Side-chain substitutions in a minibinder against an ester cyclase

The starting design was a 92-residue helical minibinder set against an ester cyclase from the Terrabacteria group. All structures and binding outcomes described here were computed, not measured.

Target sequence: MGGDSLLERWFAAGDEGDLDAFDDLLHPDVVVHAPMGLSTEGPDAEKAVWRDALRAMPDIRHDLQEVISLGSTIAARAVVTGTLQGDFAGISANGKSFRIDQGLFAHVREDKIVEAWEIADTASLLRQLGALPE

Starting design: SDDDLTFDADDSDEEVERKKKAFLAQAFSALGEEDLAEEYKRLLEAGEFKNADEAMEAGKQILLDAGDEEAAETLKMLYTFFVGMFKLFLGR

The two are predicted to dock like this:
């Protein structure tokens, strides 16, 4: 594998809890589109979401599988795993683990990610955590 | 569009409630029969509910009355998750 893309570096830093590194990887004007039509604006908002996820799921991992870069676009599929050890997004901690696929797309400007899309199988996540019936 | 659920740090409390109700309309439409979904959307647009929590409980009851206990519980769980995600993204 060649050198790590910005997308790989971003999610590795996040998984490791090195959130200050986001300032080197995310453009000051970054917009990150999350599931359910939600988004963050700016690196500090993104850090806040990651901080809460890490608190609730200290073992969270985004294992990037296919990573494709073409021009200023990076796309990837990630396998996301974790264990719900703290309350997260209205779901009470229950010690359940999950494994889902996540689609990731990023646009790069000035050697930083300026816009990204996180596409996740939210229904599968909720079913695995016991928040939706099978 | 009018159903834009995009996070905006400057959203008023009223706009946040509107987005929660818009989410409920979408979730109910995926879960309920078309006629029930149109009725629920009409009630939401008419301002029949004091807040989004009240709207969720009414939607759940409509589905229970139709005999669809699974859909009713699903609506509640989707709403709970959306509200939790919304709180997280609004910087609470």
């Amino acid at each position: 594998m060649g050198g790590d893309s910005l997308l790989e570096r971003w999610f590795a830093a996040g998984d490791e809890g090195d959130l200050d590194a986001f300032d080197d990887l995310l453009h000051p004007d970054v917009v990150v589109h999350a599931p359910m039509g939600l988004s963050t604006e700016g690196p500090d908002a993104e850090k806040a979401v990651w901080r809460d996820a890490l608190r609730a799921m200290p073992d969270i991992r985004h294992d990037l599988q296919e990573v494709i870069s073409l021009g200023s676009t990076i796309a990837a599929r990630a396998v996301v795993t974790g264990t719900l050890q703290g309350d997260f997004a209205g779901i009470s901690a229950n010690g359940k683990s999950f494994r889902i696929d996540q689609g990731l797309f990023a646009h790069v400007r000035e050697d930083k990610i300026v816009e990204a899309w996180e596409i996740a199988d939210t229904a599968s996540l909720l079913r695995q955590l016991g928040a939706l019936p099978e | 569009s009018d159903d834009d659920l995009t996070f905006d740090a400057d959203d008023s409390d009223e706009e946040v409630e509107r987005k929660k109700k818009a989410f409920l309309a979408q979730a109910f439409s995926a879960l309920g029969e078309e006629d029930l979904a149109e009725e629920y959307k009409r009630l939401l647009e008419a301002g029949e509910f004091k807040n989004a929590d009240e709207a969720m409980e009414a939607g759940k009851q409509i589905l229970l009355d139709a005999g669809d206990e699974e859909a009713a519980e699903t609506l509640k769980m989707l709403y709970t998750f959306f509200v939790g995600m919304f709180k997280l993204f609004l910087g609470r």

The binder lay with its fourth helix across a largely nonpolar surface. Early in that helix, Glu70, Thr74, Met77 and Leu78 met the target's tail, Ala131 to Pro133. Midway, Phe81 sat among target Met36, Ala89, Ile91, Thr122 and Leu126. Further along, Met85 touched target Leu38 and Ala89, while Leu88 and Phe89 lay against target Val49 and its surroundings. Binder Phe82 and, from the first helix, Phe23 both rested on target Met36. This sequence was the first working design, the reference from which variants were made and against which they were compared.

Variant 1 combined F81M and F89M and was predicted to bind worse. Binder Phe81 had filled the site between target Met36 and Leu126, and Phe89 had covered target Ala34, Leu38, Ser39, Thr40 and Val49. With methionines, no reliable complex emerged. Flexible chains may have replaced the broad rings poorly, though the two effects could not be separated.

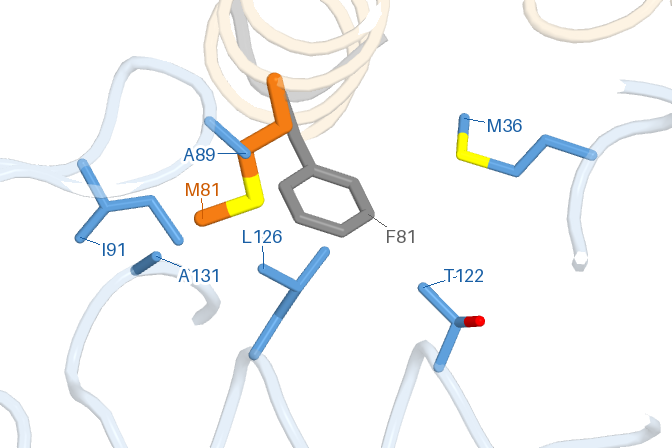
F81M near target Met36, Ile91 and Leu126, with the variant laid onto the earlier pose, the old side chain gray, the new one orange and target residues blue. Dashes in these pictures mark polar contacts in a single prediction; only those that persist from model to model count as bonds in the text.

Variant 2, T74S, was predicted to weaken binding. Binder Thr74 had rested against target Leu132, and the serine variant could not be placed with confidence. Serine keeps threonine's hydroxyl but lacks its methyl group, so a small nonpolar contact may have mattered in this background.

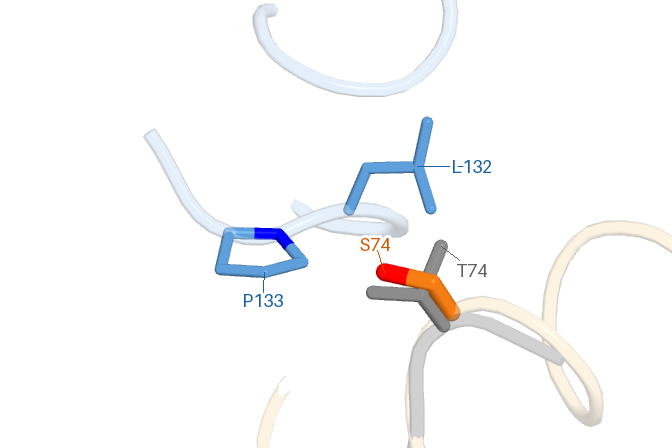
T74S beside target Leu132 and Pro133, with the variant laid onto the earlier pose.

With T6E and L43K, variant 3 had lower predicted affinity. Binder Thr6, in a loop, had only grazed target Gly37, and Leu43, in the binder's second helix, had made no consistent contact. These contacts did not explain why the variant lacked a dependable binding position.

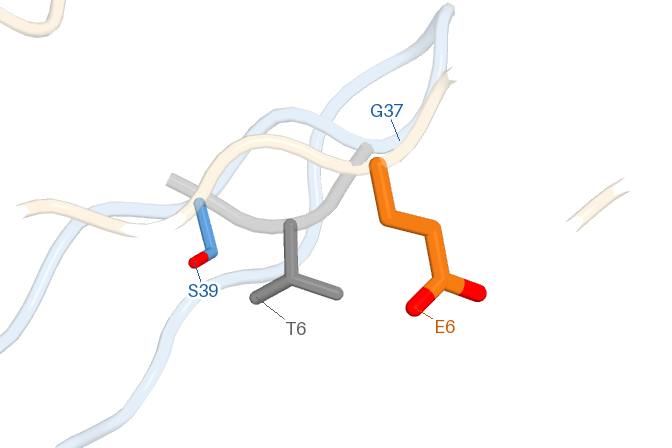
T6E near target Gly37 and Ser39.

Variant 4 carried F7Y and F89Y, and predicted binding was essentially unchanged. In the binder's loop, Phe7 had brushed target Gly37, Leu38 and Ser39, whereas Tyr7 settled against Leu38. Binder Tyr89 kept all the partners of Phe89. Tyrosine preserves the aromatic ring, and both sites apparently had room for its hydroxyl. The starting sequence remained the working design.

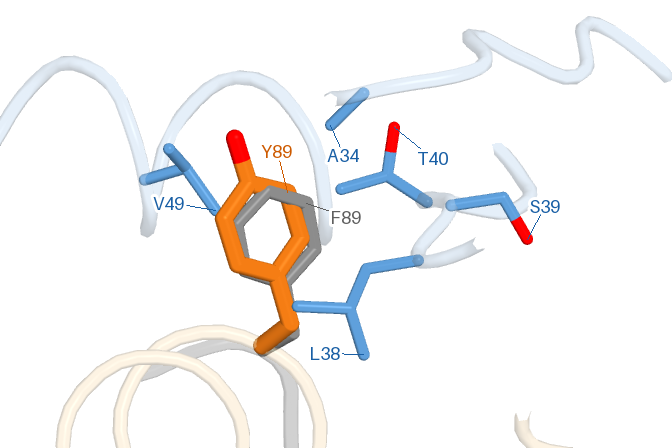
F89Y against target Ala34, Leu38, Ser39, Thr40 and Val49.

Variant 5 paired T74S with L88I and was predicted to improve binding. Binder Ser74 only skimmed target Leu132 and Pro133. Binder Ile88 kept leucine's contacts with target Val49, Asp52 and Phe88 and added Ala89, while binder Phe81 now reached target Phe88. Since T74S alone had given a predicted loss, the gain pointed to L88I. Isoleucine branches closer to the backbone than leucine and may have fitted this target loop more snugly. Both substitutions entered the working design.

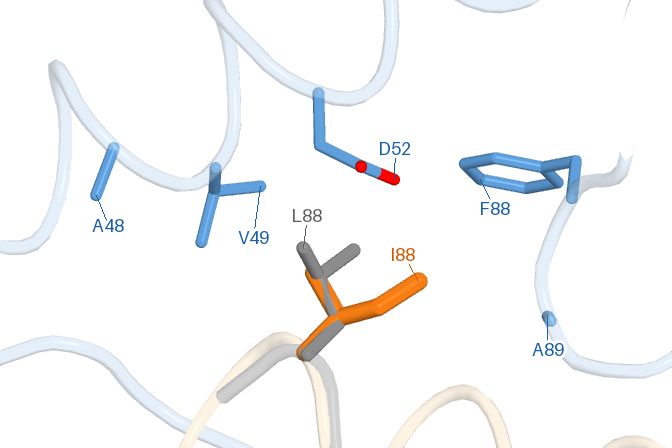
L88I among target Val49, Asp52, Phe88 and Ala89.

In variant 6, F7I and T80Y were predicted to impair binding. Phe7 of the working design lay against target Leu38 and formed a hydrogen bond with Gly37, backbone to backbone, while binder Thr80 touched target Gly90. The variant sat differently: its Ile7 met target Trp117 and made a backbone hydrogen bond to His107, and its Tyr80 had no lasting partner. With the whole binder repositioned, neither substitution could be singled out.

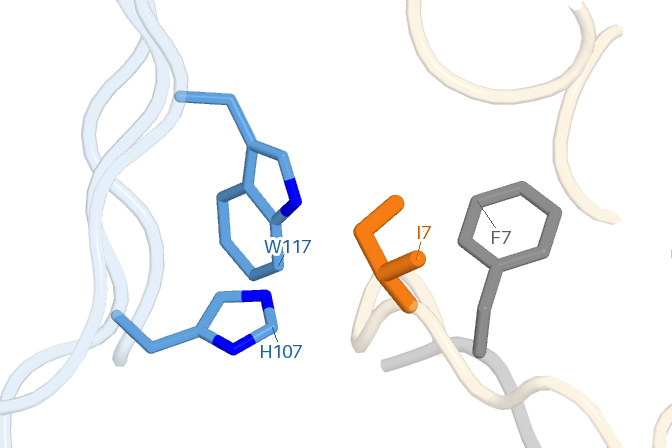
F7I near target His107 and Trp117, with the old binder laid onto the new pose.

Variant 7, F82A with L90R, gave a large predicted loss. Binder Phe82 had covered target Met36, whereas Leu90, near the binder's end, had no regular contact. No convincing complex was found. Alanine may have left Met36 poorly covered, or arginine may have brought a charge too near the nonpolar interface.

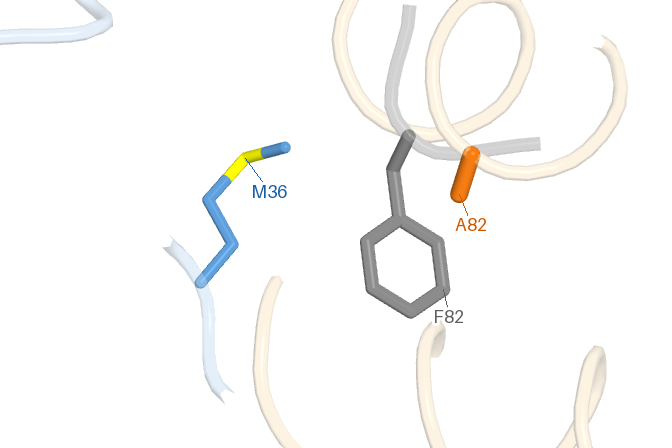
F82A beside target Met36.

Variant 8 introduced F7Q and I88N and was predicted to bind far worse. Polar amides replaced the binder's ring on target Leu38 and its branched chain against target Val49, Asp52, Phe88 and Ala89, and the binder's placement became uncertain. Amides are costly to bury without hydrogen-bond partners, which could have counted against either substitution.

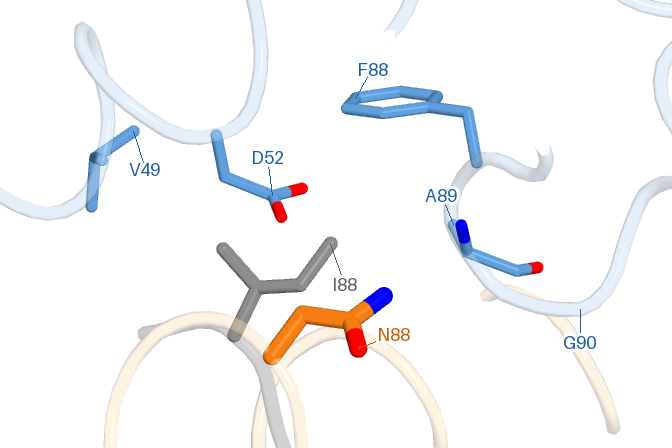
I88N near target Val49, Asp52, Phe88 and Ala89, with the variant laid onto the earlier pose.

For variant 9, E70Y, predicted affinity was lower. At one edge of the interface, the binder's tyrosine leaned on target Pro133 just as the glutamate had. Aromatic rings often stack well on proline, and the unchanged contact left this result unexplained.

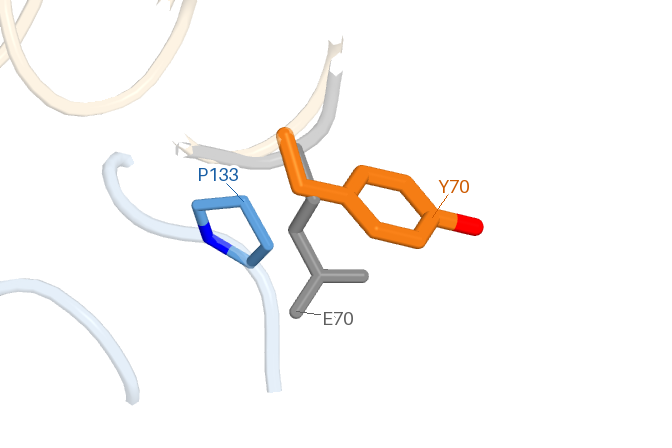
E70Y beside target Pro133.

Variant 10, F23Y with T80K, left predicted affinity about the same. Binder Tyr23 stayed on target Met36 and Lys80 on target Gly90, although binder Phe81 and Met85 both lost touch with target Phe88. The retained ring and lysine's hydrocarbon stem probably served much as the old side chains had. The working design was still variant 5.

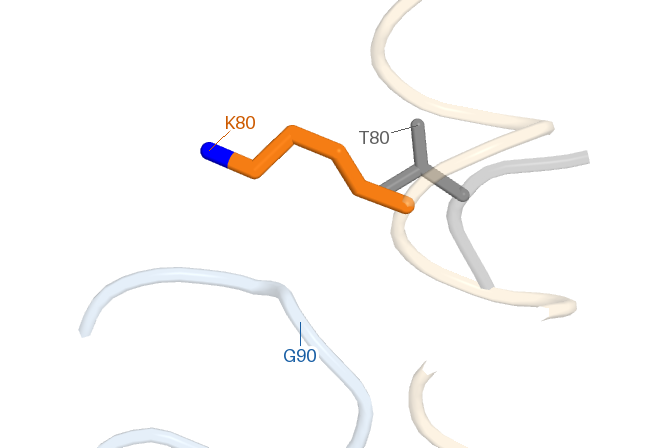
T80K beside target Gly90.

Variant 11 combined F23R and F82M and was predicted to strengthen binding. Both new binder side chains lay against target Met36, as the phenylalanines had, and Arg23 added a hydrogen bond to its backbone. Binder Phe81 lost its contact with target Phe88. Arginine offers a nonpolar stem and a hydrogen-bonding tip, which may suit a loop presenting both a methionine and accessible backbone, while the flexible Met82 may have adapted around it. Neither substitution was tested alone, and both were carried forward.

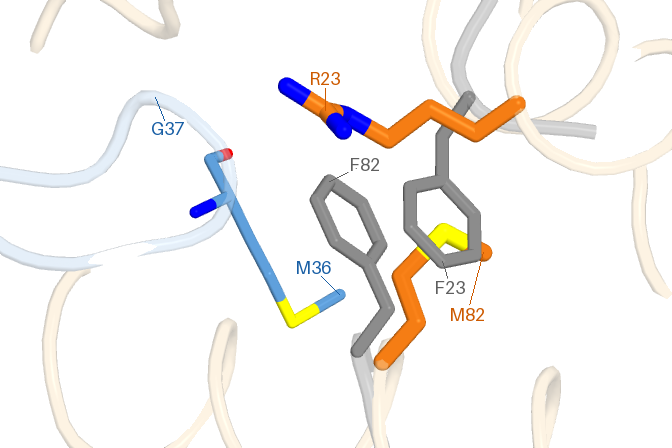
F23R and F82M around target Met36 and Gly37.

With T6D and T80R, variant 12 was predicted to bind about as well as the working design. Binder Asp6 sat more fully against target Gly37 than threonine had, and Arg80 replaced simple contact with a hydrogen bond to the backbone of target Gly90. Binder Met85, however, parted from target Phe88. These changes may have offset one another, or the new bond may have offered little advantage over bonds to water. The pair was not kept.

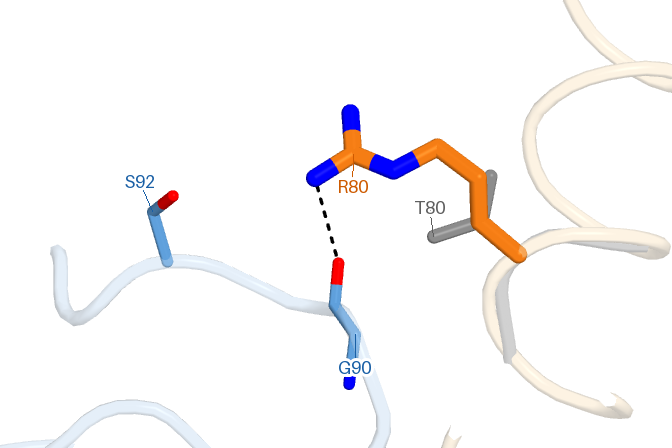
T80R near target Gly90 and Ser92.

Variant 13, F81L, was predicted to weaken binding greatly. Binder Phe81 had bridged the target's loop residues Met36, Ala89 and Ile91 and its helical residues Thr122 and Leu126. With leucine there, the binder found no well-defined position. Leucine is also hydrophobic, so this single substitution suggested that the site needed the reach or flat shape of the ring.

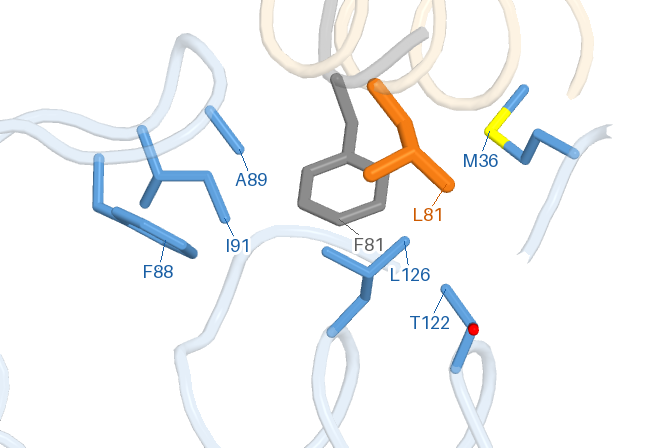
F81L among target Met36, Phe88, Ala89, Ile91, Thr122 and Leu126.

In variant 14, R23W and M77Y brought a steep predicted loss. Binder Arg23 had hydrogen-bonded to target Met36, Met77 had rested on target Ala131, and the variant yielded no trustworthy arrangement. Losing the arginine's bond, or forcing a rigid ring into space used by a flexible chain at either site, could have been responsible.

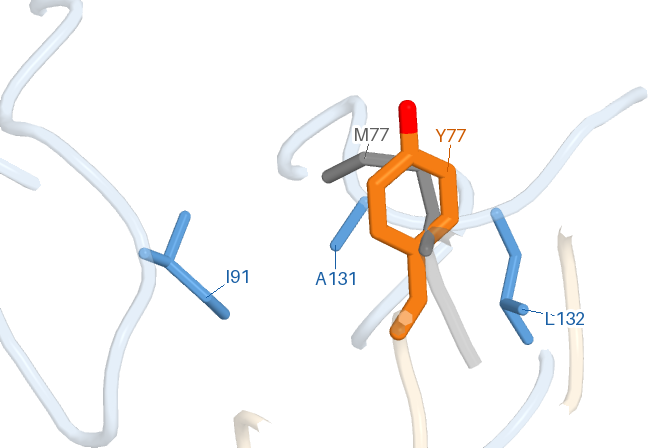
M77Y near target Ile91, Ala131 and Leu132.

Variant 15, F86I, was predicted to bind far better. Phe86, in the binder's fourth helix, had pressed on target Leu38, which Ile86 scarcely reached. Meanwhile, binder Phe81 regained its contact with target Phe88. The smaller side chain may have relieved crowding and let the helix seat more favorably, illustrating that a contact is not always a benefit. This variant became the working design.

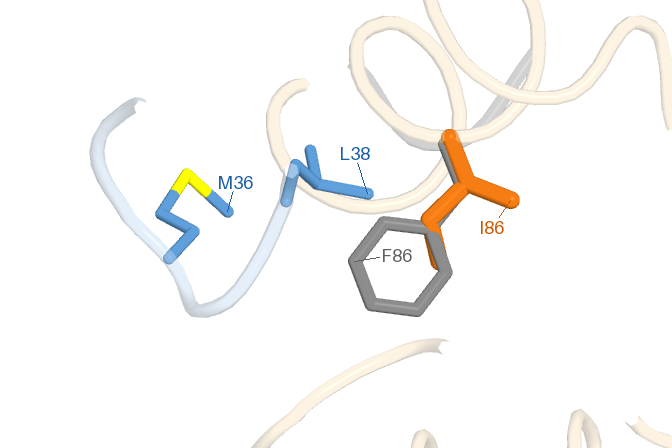
F86I near target Met36 and Leu38.

Variant 16 joined S74N to F81I, and predicted affinity was much lower. Of the broad site occupied by binder Phe81, Ile81 retained only target Leu126. Binder Asn74 grazed target Pro133 but no longer Leu132. Elsewhere, binder Glu70 left target Pro133, and Met85 exchanged target Phe88 for Leu38. The result fitted a need for the ring at position 81, although S74N may have contributed.

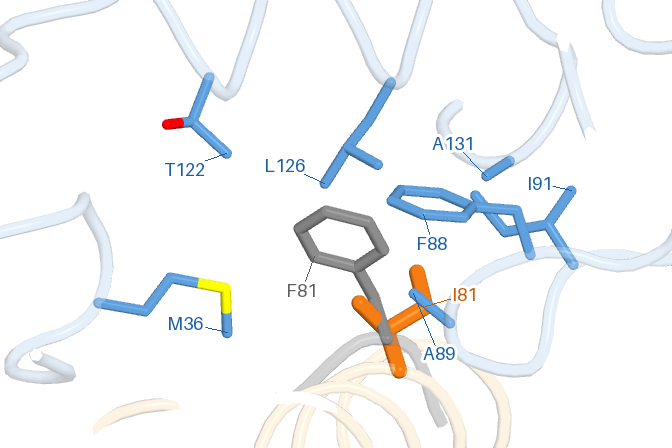
F81I with target Met36, Phe88, Ala89, Ile91, Thr122 and Leu126.

Variant 17, F7I alone, was predicted to impair binding. Binder Ile7 preserved the main-chain hydrogen bond with target Gly37 but lost the contact that Phe7 had made with target Leu38. The ring therefore seemed to supply packing that the shorter side chain could not, and the substitution was dropped.

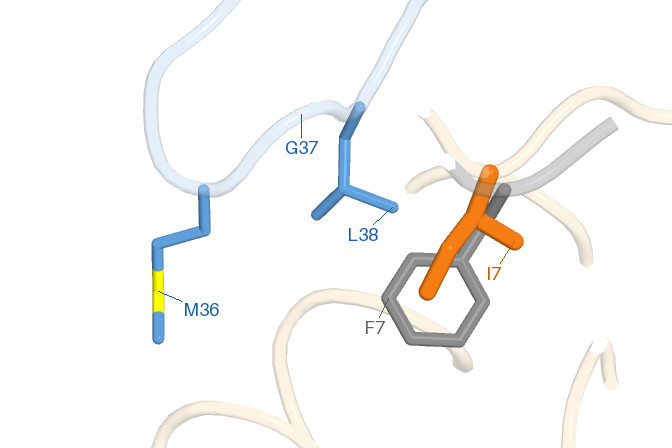
F7I near target Met36, Gly37 and Leu38.

The best design overall was variant 15, which carried F23R, T74S, F82M, F86I and L88I. Its interface was modelled with confidence, and it was predicted to bind far better than the starting design.

Final design: SDDDLTFDADDSDEEVERKKKARLAQAFSALGEEDLAEEYKRLLEAGEFKNADEAMEAGKQILLDAGDEEAAESLKMLYTFMVGMIKIFLGR

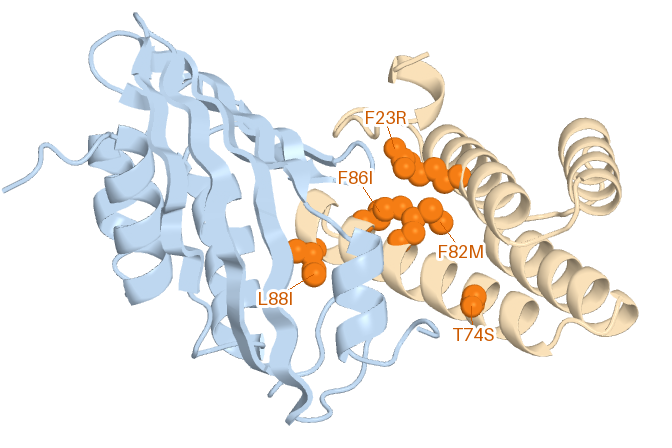
The whole final complex, with the target pale blue, the binder pale orange and side chains that differ from the start as orange spheres.

Against this target, the predictions favored a nonpolar helical face centered on phenylalanine at binder position 81, reaching target Met36, Phe88, Ala89, Ile91, Thr122 and Leu126. They favored isoleucine at binder position 88, beside target Val49 and Phe88, and isoleucine over the bulkier phenylalanine at 86. Aromatic rings suited binder positions 7 and 89 near target Leu38, with tyrosine tolerated at both. Around target Met36, the preferred pair was a hydrogen-bonding arginine at binder position 23 and a flexible methionine at 82. Binder Met77, Leu78, Met85 and Leu90 completed the nonpolar face, while position 80 accepted lysine or arginine in paired substitutions without a predicted gain.

The clearest things to avoid were aliphatic replacements for the rings at binder positions 81 and 7, tyrosine at 70, and serine at 74 on its own. Paired substitutions also argued, with less certainty about the cause, against polar amides at 7 and 88, alanine at 82 with arginine at 90, and tryptophan at 23 with tyrosine at 77. Predicted binding appeared to depend more on a side chain's shape matching its site than on added hydrophobic bulk.